# Mutating a minibinder against a Sphingomonas Panacea domain protein

A tryptophan on a loop, close in sequence to a histidine and an arginine, marked one edge of the binding site on this Panacea domain-containing protein from Sphingomonas. The binder was a helical miniprotein of 76 residues. All structures and binding outcomes here came from a predictive model, and none was measured.

Target sequence: MPAWSPEIANEFIRMAQANRHALNQMQLQKLVYIAHGWCLAYTDNPLTGDRPEAWSFGPVYRRLAIALARYGRAPVTSAICVGDLHRAWPVQGSVQVAKADLDGSESDTIAMVYRDYSCLDAAQLATITQRPGTPWHKTFAAGAGERRDIPHSLVRDQFVKIAETAGSQEAR

Starting binder: MDEIYDYLFSNVSPASKKKLRKIIKKMRKKGMSDEEIAEALAEMALDYLEIYFQNPGLAGLGTFNDLFVDYAEALI

Predicted starting complex, target first:
């Protein structure tokens, strides 16, 4: 079963803590989205069960946004707990960390995304996810599609194309 | 229930806590259940989060939670 976006964000937060690396909410939103895209491309299965939405500043997972809102623009320094996942607002301070049961392919994809993308700042990640032709850009449609779910099929197609272009250039 | 709302906004100024309690009382007077109030506040918070991230200067004016309470007060 696919994980929730905050559970995937916790994998990135854990890796960042282990590497004494600071990630903010804007970076985490994009890293989770990118990992989801690579999972779709590699396995044809979604990494996140919740869908990213087309917001004015890029793809956003709304549950993750609520869980991390208190940080504002500052680095995220703590794992997201089960109580932080309450639908409307955190209701009780739970100390139980939100954690998904990931298979090896999913874990490998997350590790690869951390390795290759976590060094990028929020602006660089936004460029990758928001430039013309991206699933966000097509879905947002200059505001007409604001807050709509970004279809898995569009995300998959973009990341398959990225993989094919990179493989073609390197293989030959 | 008041415990739950106090927890949610434990990281706000005393002035913001007072405003939030007035907002919640006003919503209750309109006949809203606690679940309806929580959902309405969550939707307002998502709307404000988008404004907050699109306007970097807002971070200099206060915490997200305090600014959100001012935003919600203006809507009610």
């Amino acid at each position: 079963m696919p994980a929730w976006s905050p559970e995937i964000a916790n994998e990135f937060i854990r890796m960042a803590q282990a590497n004494r690396h600071a990630l903010n909410q804007m970076q985490l939103q994009k890293l989770v989205y990118i990992a989801h895209g690579w999972c779709l491309a590699y396995t044809d299965n979604p990494l996140t069960g919740d869908r990213p939405e087309a917001w004015s500043f890029g793809p956003v997972y709304r549950r993750l946004a609520i869980a991390l809102a208190r940080y504002g623009r500052a680095p995220v320094t703590s794992a997201i707990c089960v109580g932080d996942l309450h639908r409307a607002w955190p209701v009780q301070g739970s100390v139980q960390v939100a954690k998904a049961d990931l298979d090896g392919s999913e874990s490998d994809t997350i590790a690869m995304v951390y390795r290759d993308y976590s060094c990028l700042d929020a602006a660089q990640l936004a460029t990758i996810t928001q430039r013309p032709g991206t699933p966000w850009h097509k879905t947002f449609a200059a505001g007409a599609g604001e807050r709509r779910d970004i279809p898995h099929s569009l995300v998959r197609d973009q990341f398959v194309k990225i993989a094919e272009t990179a493989g073609s250039q390197e293989a030959r | 229930m008041d415990e739950i709302y106090d927890y949610l906004f434990s990281n706000v100024s005393p002035a913001s806590k007072k405003k939030l309690r007035k907002i919640i009382k006003k919503m209750r007077k309109k006949g809203m259940s606690d679940e309806e109030i929580a959902e309405a506040l969550a939707e307002m918070a998502l709307d404000y989060l988008e404004i907050y991230f699109q306007n970097p200067g807002l971070a200099g004016l206060g915490t997200f939670n305090d600014l959100f309470v001012d935003y919600a007060e203006a809507l009610i």

Each step mutated the parent, meaning the best binder so far, and was compared with it.

Step 1. Tyr7→His replaced a residue in binder helix 1 that rested against target Pro90 and Gln92. Computed binding held level, and the parent stayed. The histidine gave up Pro90 but hydrogen-bonded to Gln92, apparently an even trade.

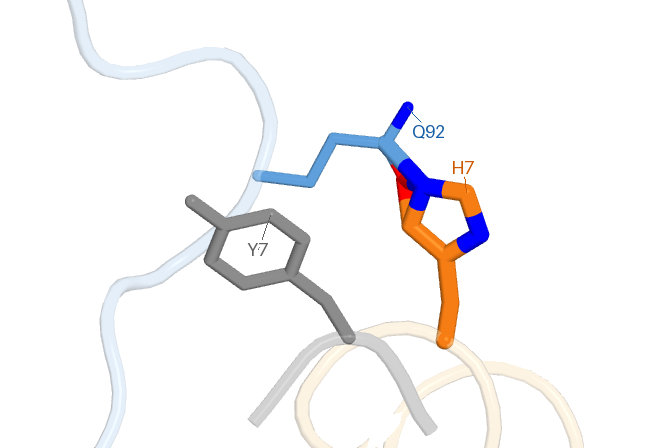
Tyr7→His beside Gln92, with the old side chain in gray, the new one in orange and the target in blue. Throughout, dashed lines are the polar contacts of just the one model drawn; the discussion ignores those that don't recur across predictions.

Step 2. Ala42→Glu lengthened a helix 3 side chain that had touched target Ala88. Computed binding went up, making this the new parent. Glu42 packed against target Ile66 and Arg87, while binder Ile4 and Asp34 met target Trp89 and binder Leu8 left it. Longer reach and a negative charge probably suited this arginine-rich surface.

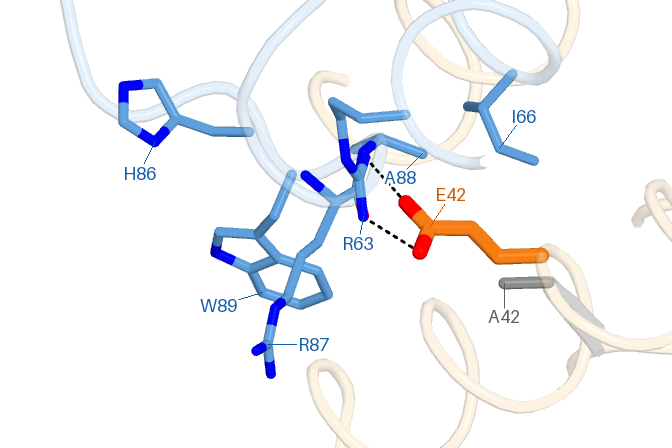
Ala42→Glu near target Arg63, Ile66 and Arg87.

Step 3. Ala45→Leu enlarged a helix 3 residue that only grazed target Ile66. The result was a predicted gain, and the mutation was kept. Leucine packed properly against Ile66, likely filling hydrophobic space that a methyl group had left open.

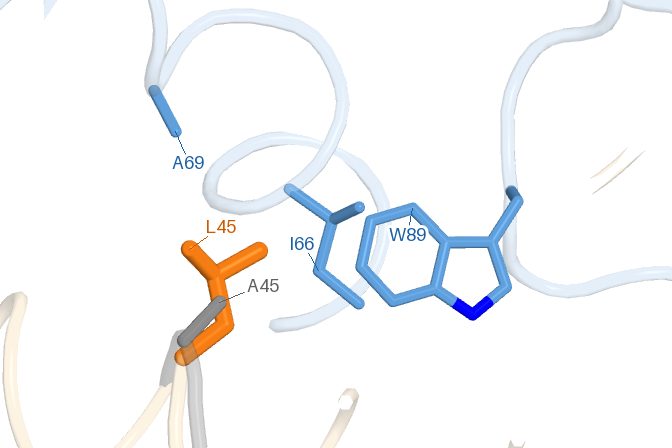
Ala45→Leu with target Ile66, Ala69 and Trp89.

Step 4. Glu3→Leu, Glu42→Asp, Leu45→Met and Phe53→Gly came together. Glu3 had formed a salt bridge with target Arg87, and Glu42 and Leu45 had touched Ile66. Phe53 had lain against target Met26, Phe57, Gly72 and Arg73. Computed binding went down sharply, and the parent stood. No reliable bound arrangement emerged. Removing the ring and a salt bridge plausibly hurt, but no single mutation could be blamed.

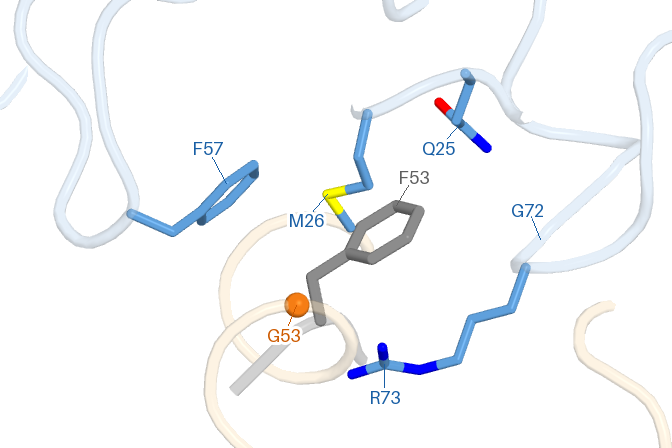
Phe53→Gly among target Met26, Phe57, Gly72 and Arg73.

Step 5. Ala38→Ser added a hydroxyl in helix 3, where alanine had just brushed target Trp89. Computed binding was essentially unchanged, so the mutation was dropped. Serine found no lasting partner, and there had been little contact to lose.

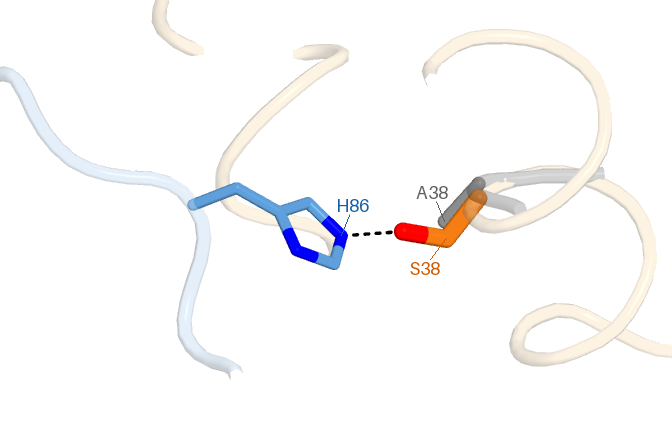
Ala38→Ser near target His86.

Step 6. Gln54→Lys altered a helix 3 residue hydrogen-bonded to target Ser56. Neither a gain nor a loss was predicted, and the parent remained. Lysine hardly reached Ser56, and binder Glu50 stopped packing against that serine, suggesting that these contacts contributed little.

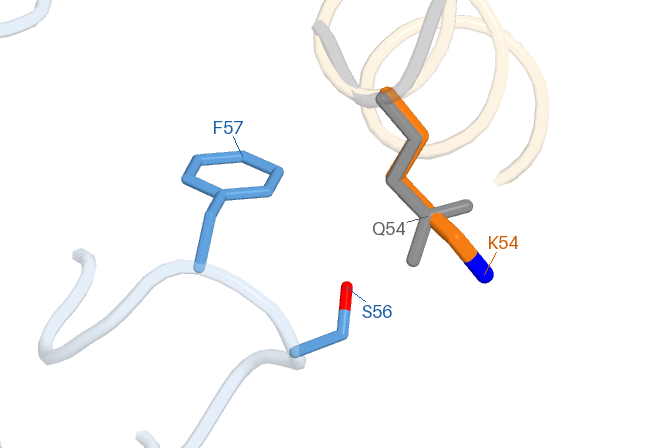
Gln54→Lys beside target Ser56 and Phe57.

Step 7. Leu46→Lys changed a helix 3 residue nestled against target Trp55, Arg62 and Ile66, with a backbone hydrogen bond to Arg147. A large predicted loss ruled it out. The model could no longer place the binder with confidence. Lysine probably lacked leucine's snug hydrophobic fit, and it brought positive charge close to the arginines.

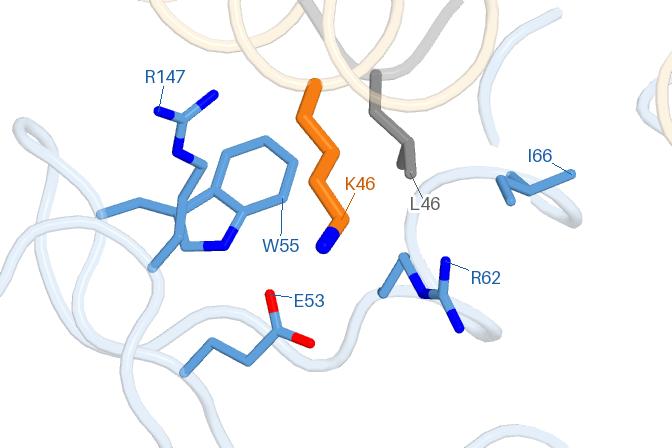
Leu46→Lys among target Trp55, Arg62, Ile66 and Arg147.

Step 8. Ile4→Phe and Leu8→Phe in helix 1 were combined with Leu45→Ser and, in helix 5, Asn65→Ile. In the parent, Ile4 and Leu8 touched target Trp89, Leu45 touched Ile66, and Asn65 touched Arg70. Computed binding went down steeply, and the set was discarded. No dependable complex was found. Crowding by the rings or loss of the leucine packing could have been responsible.

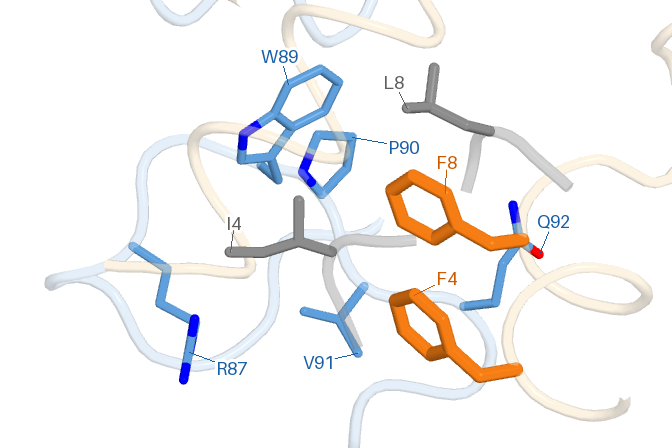
Ile4→Phe and Leu8→Phe by target Arg87, Trp89 and Gln92.

Step 9. Glu3→Asp, Ala38→Ser, Asn65→Asp and Ile76→Pro were introduced together. Glu3 had paired with target Arg87, Ala38 had skimmed Trp89, and Asn65 had leaned on Arg70. The terminal Ile76 had no regular target contact. Computed binding went up, and all four mutations entered the parent. Asp3 let go of Arg87, but Asp65 formed a salt bridge to it while still touching Arg70. Ser38 packed against and hydrogen-bonded to Trp89, and Pro76 stayed clear. The new acid plausibly helped, although credit could not be divided, and Ser38 alone had been neutral.

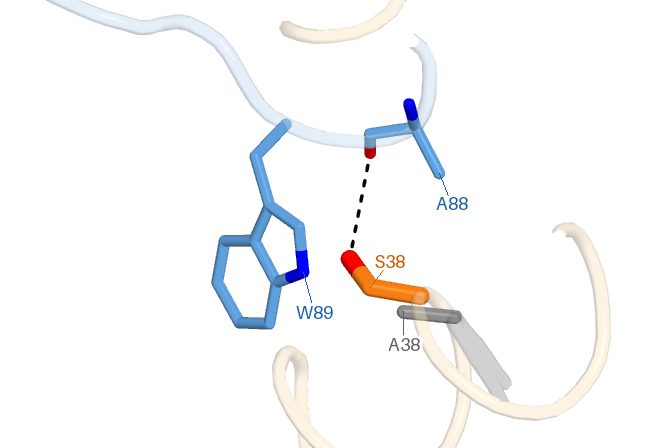
Ala38→Ser beside target Ala88 and Trp89.

Step 10. Lys19→Arg, in helix 2 and out of contact with the target, accompanied Phe53→Leu. Phe53 had packed against target Met26, Phe57, Gly72 and Arg73. The pair gave a predicted loss and was set aside. Leu53 kept Met26, Phe57 and a backbone hydrogen bond to Arg73, but no longer packed on Gly72 or Arg73. Binder Gln54 picked up target Phe57, and Arg19 touched nothing on the target. This step could not separate the two mutations.

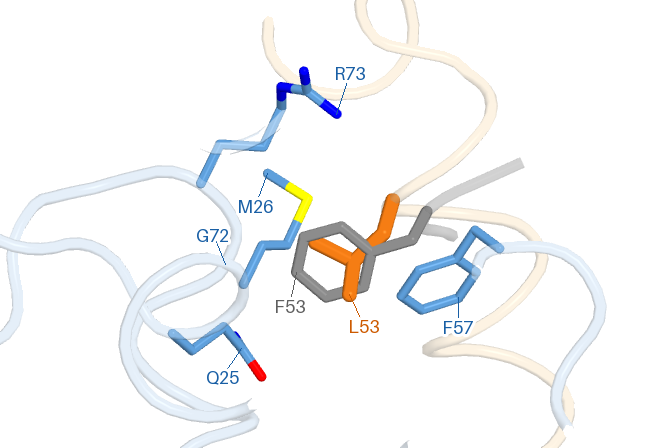
Phe53→Leu among target Met26, Phe57, Gly72 and Arg73.

Step 11. Tyr48→Phe, at a helix 3 position with no persistent target contact, was paired with Phe53→Leu, again replacing the ring beside target Met26 and Phe57. Computed binding went down, leaving the parent in place. Leu53 made the same reduced contacts, Phe48 made none, and binder Leu8 lost target Ala88. The cause remained ambiguous.

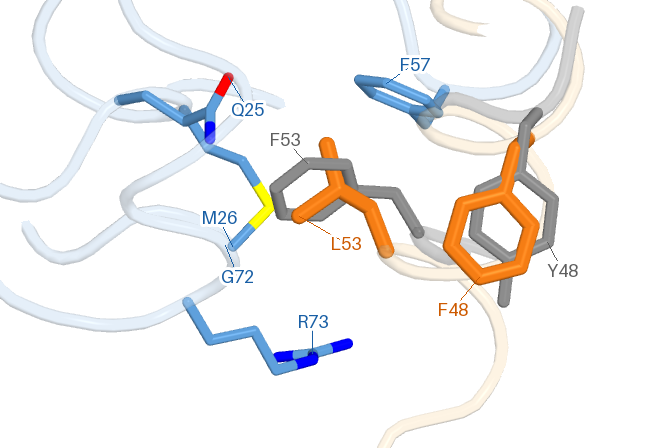
Phe53→Leu and Tyr48→Phe, with target Met26, Phe57 and Arg73.

Step 12. Phe53→Leu alone replaced that same ring. Computed binding stayed about where it was, and the parent was retained. Leucine again held target Met26 and Phe57, which seemed to be enough. The two preceding losses therefore probably involved the accompanying mutations, though the contacts did not show how.

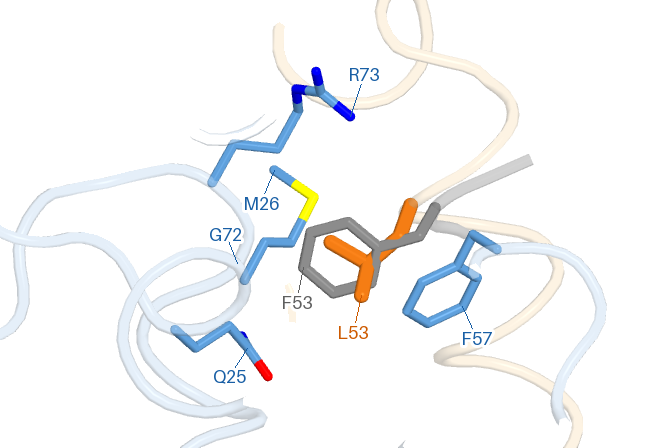
Phe53→Leu with target Gln25, Met26, Phe57 and Arg73.

Step 13. Phe64→Pro removed a helix 5 ring that lay on target Ala69. The prediction was flat, and the mutation was not adopted. Proline touched target Arg70 and Gly72 instead, while binder Tyr7 reached target Gly83 and binder Phe53 reached Gln25. These shifts may have offset the lost packing.

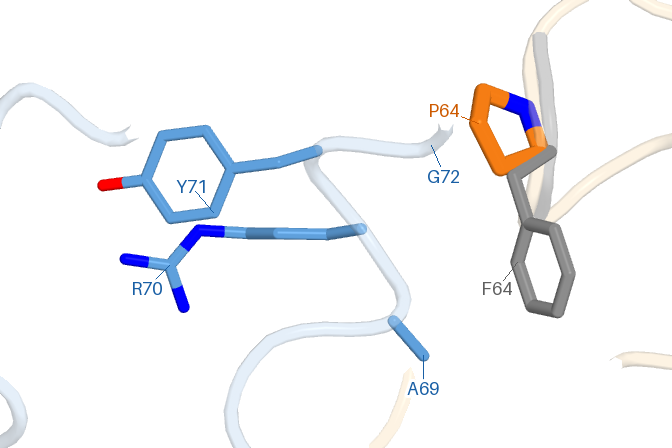
Phe64→Pro beside target Ala69, Arg70 and Gly72.

Step 14. Leu20→Lys, at a helix 2 position away from target contacts, was combined with Phe53→Leu in the patch by target Met26 and Phe57. A predicted gain made this the parent. Leu53 behaved as before, and Lys20 did not engage the target. Elsewhere, binder Asp3 and Ile4 gained backbone hydrogen bonds to target Gln92, and binder Tyr7 met His86. Binder Leu8 and Asp34 lost target Ala88 and Trp89, respectively. Since Leu53 alone had been neutral, Lys20 or the pairing probably acted indirectly, perhaps by repositioning helix 1.

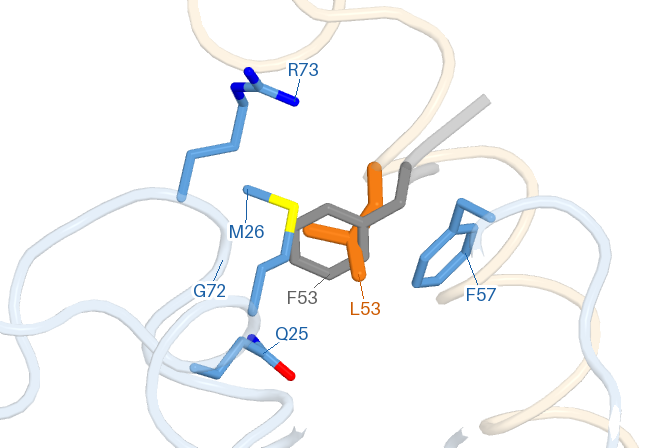
Phe53→Leu beside target Met26, Phe57, Gly72 and Arg73.

Step 15. Asp65→Arg reversed the charge of a residue that by then only lightly touched target Arg70. Computed binding went down a long way, and Asp65 stayed. Arg65 sat near the like charge of Arg70. Binder Leu46 gained a backbone hydrogen bond to target Arg147, but helix 1 lost its backbone bonds to Gln92, and Ile4 left Trp89. Repulsion likely disturbed this side of the interface.

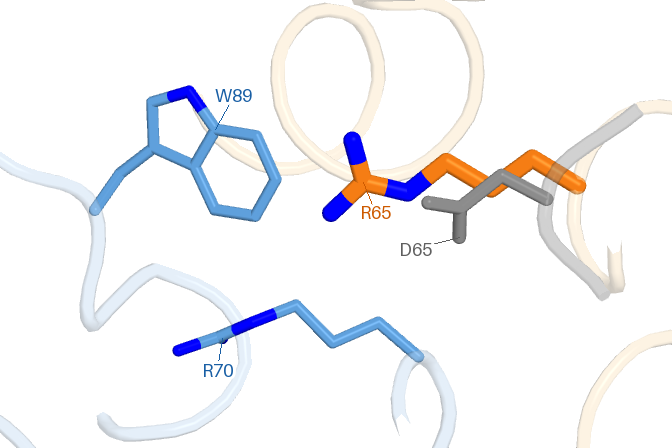
Asp65→Arg with target Arg70 and Trp89.

Step 16. Asp3→Tyr put a ring where aspartate had a backbone hydrogen bond to target Gln92. The outcome was a predicted loss, so the parent was kept. Tyr3 packed on target Pro90, but the Gln92 bonds from binder positions 3 and 4 disappeared, as did the contact between binder Tyr7 and target His86. The bulkier, uncharged residue may have displaced the start of helix 1.

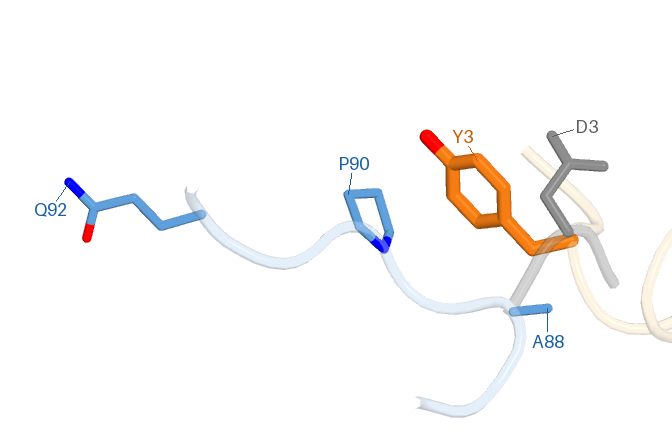
Asp3→Tyr near target Ala88, Pro90 and Gln92.

Step 17. Ile4→Glu changed a residue that packed on target Trp89 and made a backbone hydrogen bond to Gln92. Computed binding barely moved, and the parent carried on. Glu4 settled against target Arg87 and Ala88, bonding backbone to backbone with Ala88, while binder Ser38 lost Arg87. This target loop seemed to accept more than one arrangement.

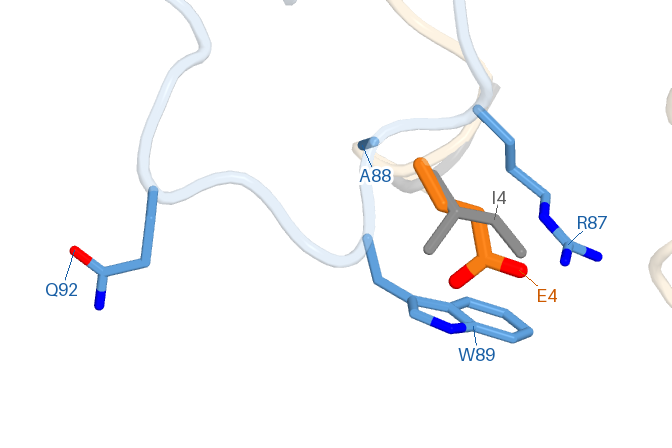
Ile4→Glu among target Arg87, Ala88, Trp89 and Gln92.

Step 18. Leu46→Phe enlarged the side chain held by target Trp55, Arg62 and Ile66. The predicted loss was large, and leucine was retained. As with lysine, no trustworthy bound structure resulted. Hydrophobicity was apparently insufficient, and the pocket probably also required leucine's size and shape.

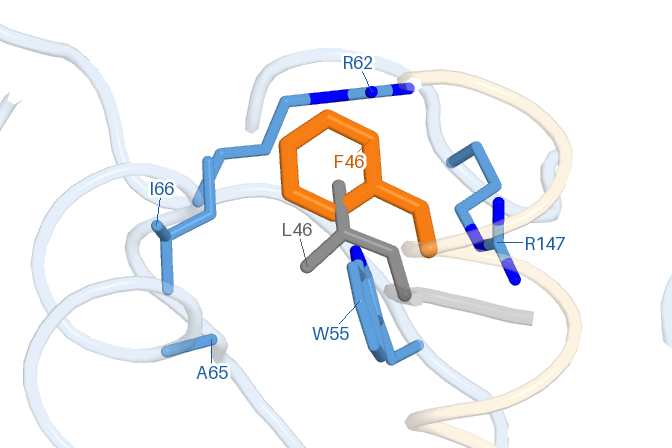
Leu46→Phe among target Trp55, Arg62, Ala65 and Ile66.

The best design came from step 14. It carried Glu3→Asp, Leu20→Lys, Ala38→Ser, Ala42→Glu, Ala45→Leu, Phe53→Leu, Asn65→Asp and Ile76→Pro. Its computed binding was far above that of the start, and its interface was modelled with confidence.

Final binder: MDDIYDYLFSNVSPASKKKKRKIIKKMRKKGMSDEEISEALEEMLLDYLEIYLQNPGLAGLGTFDDLFVDYAEALP

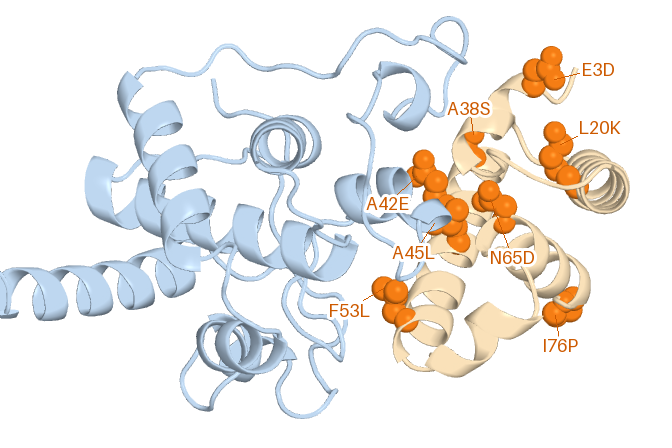
The final complex, with the target in pale blue, the binder in pale orange and the side chains that differ from the start as orange spheres.

The predictions favored a hydrophobic stripe along binder helix 3. Leu46 fitted against target Trp55, Arg62 and Ile66, and Leu45 covered Ile66 and Ala69. Binder Leu49, never varied, lay on target Ala65 and Ala69. Either leucine or phenylalanine served at position 53, against target Met26 and Phe57.

Around that stripe, the models favored acids facing the target's arginines. In the final complex, binder Glu42 paired with Arg63 and Arg87. The untested binder residues Glu35 and Glu43 paired with Arg87 and Arg62, respectively, and Asp47 and Glu50 with Arg147. Binder positions 4, 7, 54 and 64 each tolerated a substitution. The predictions argued against lysine or phenylalanine at binder position 46, a bulky ring at position 3, and positive charge at position 65 beside target Arg70.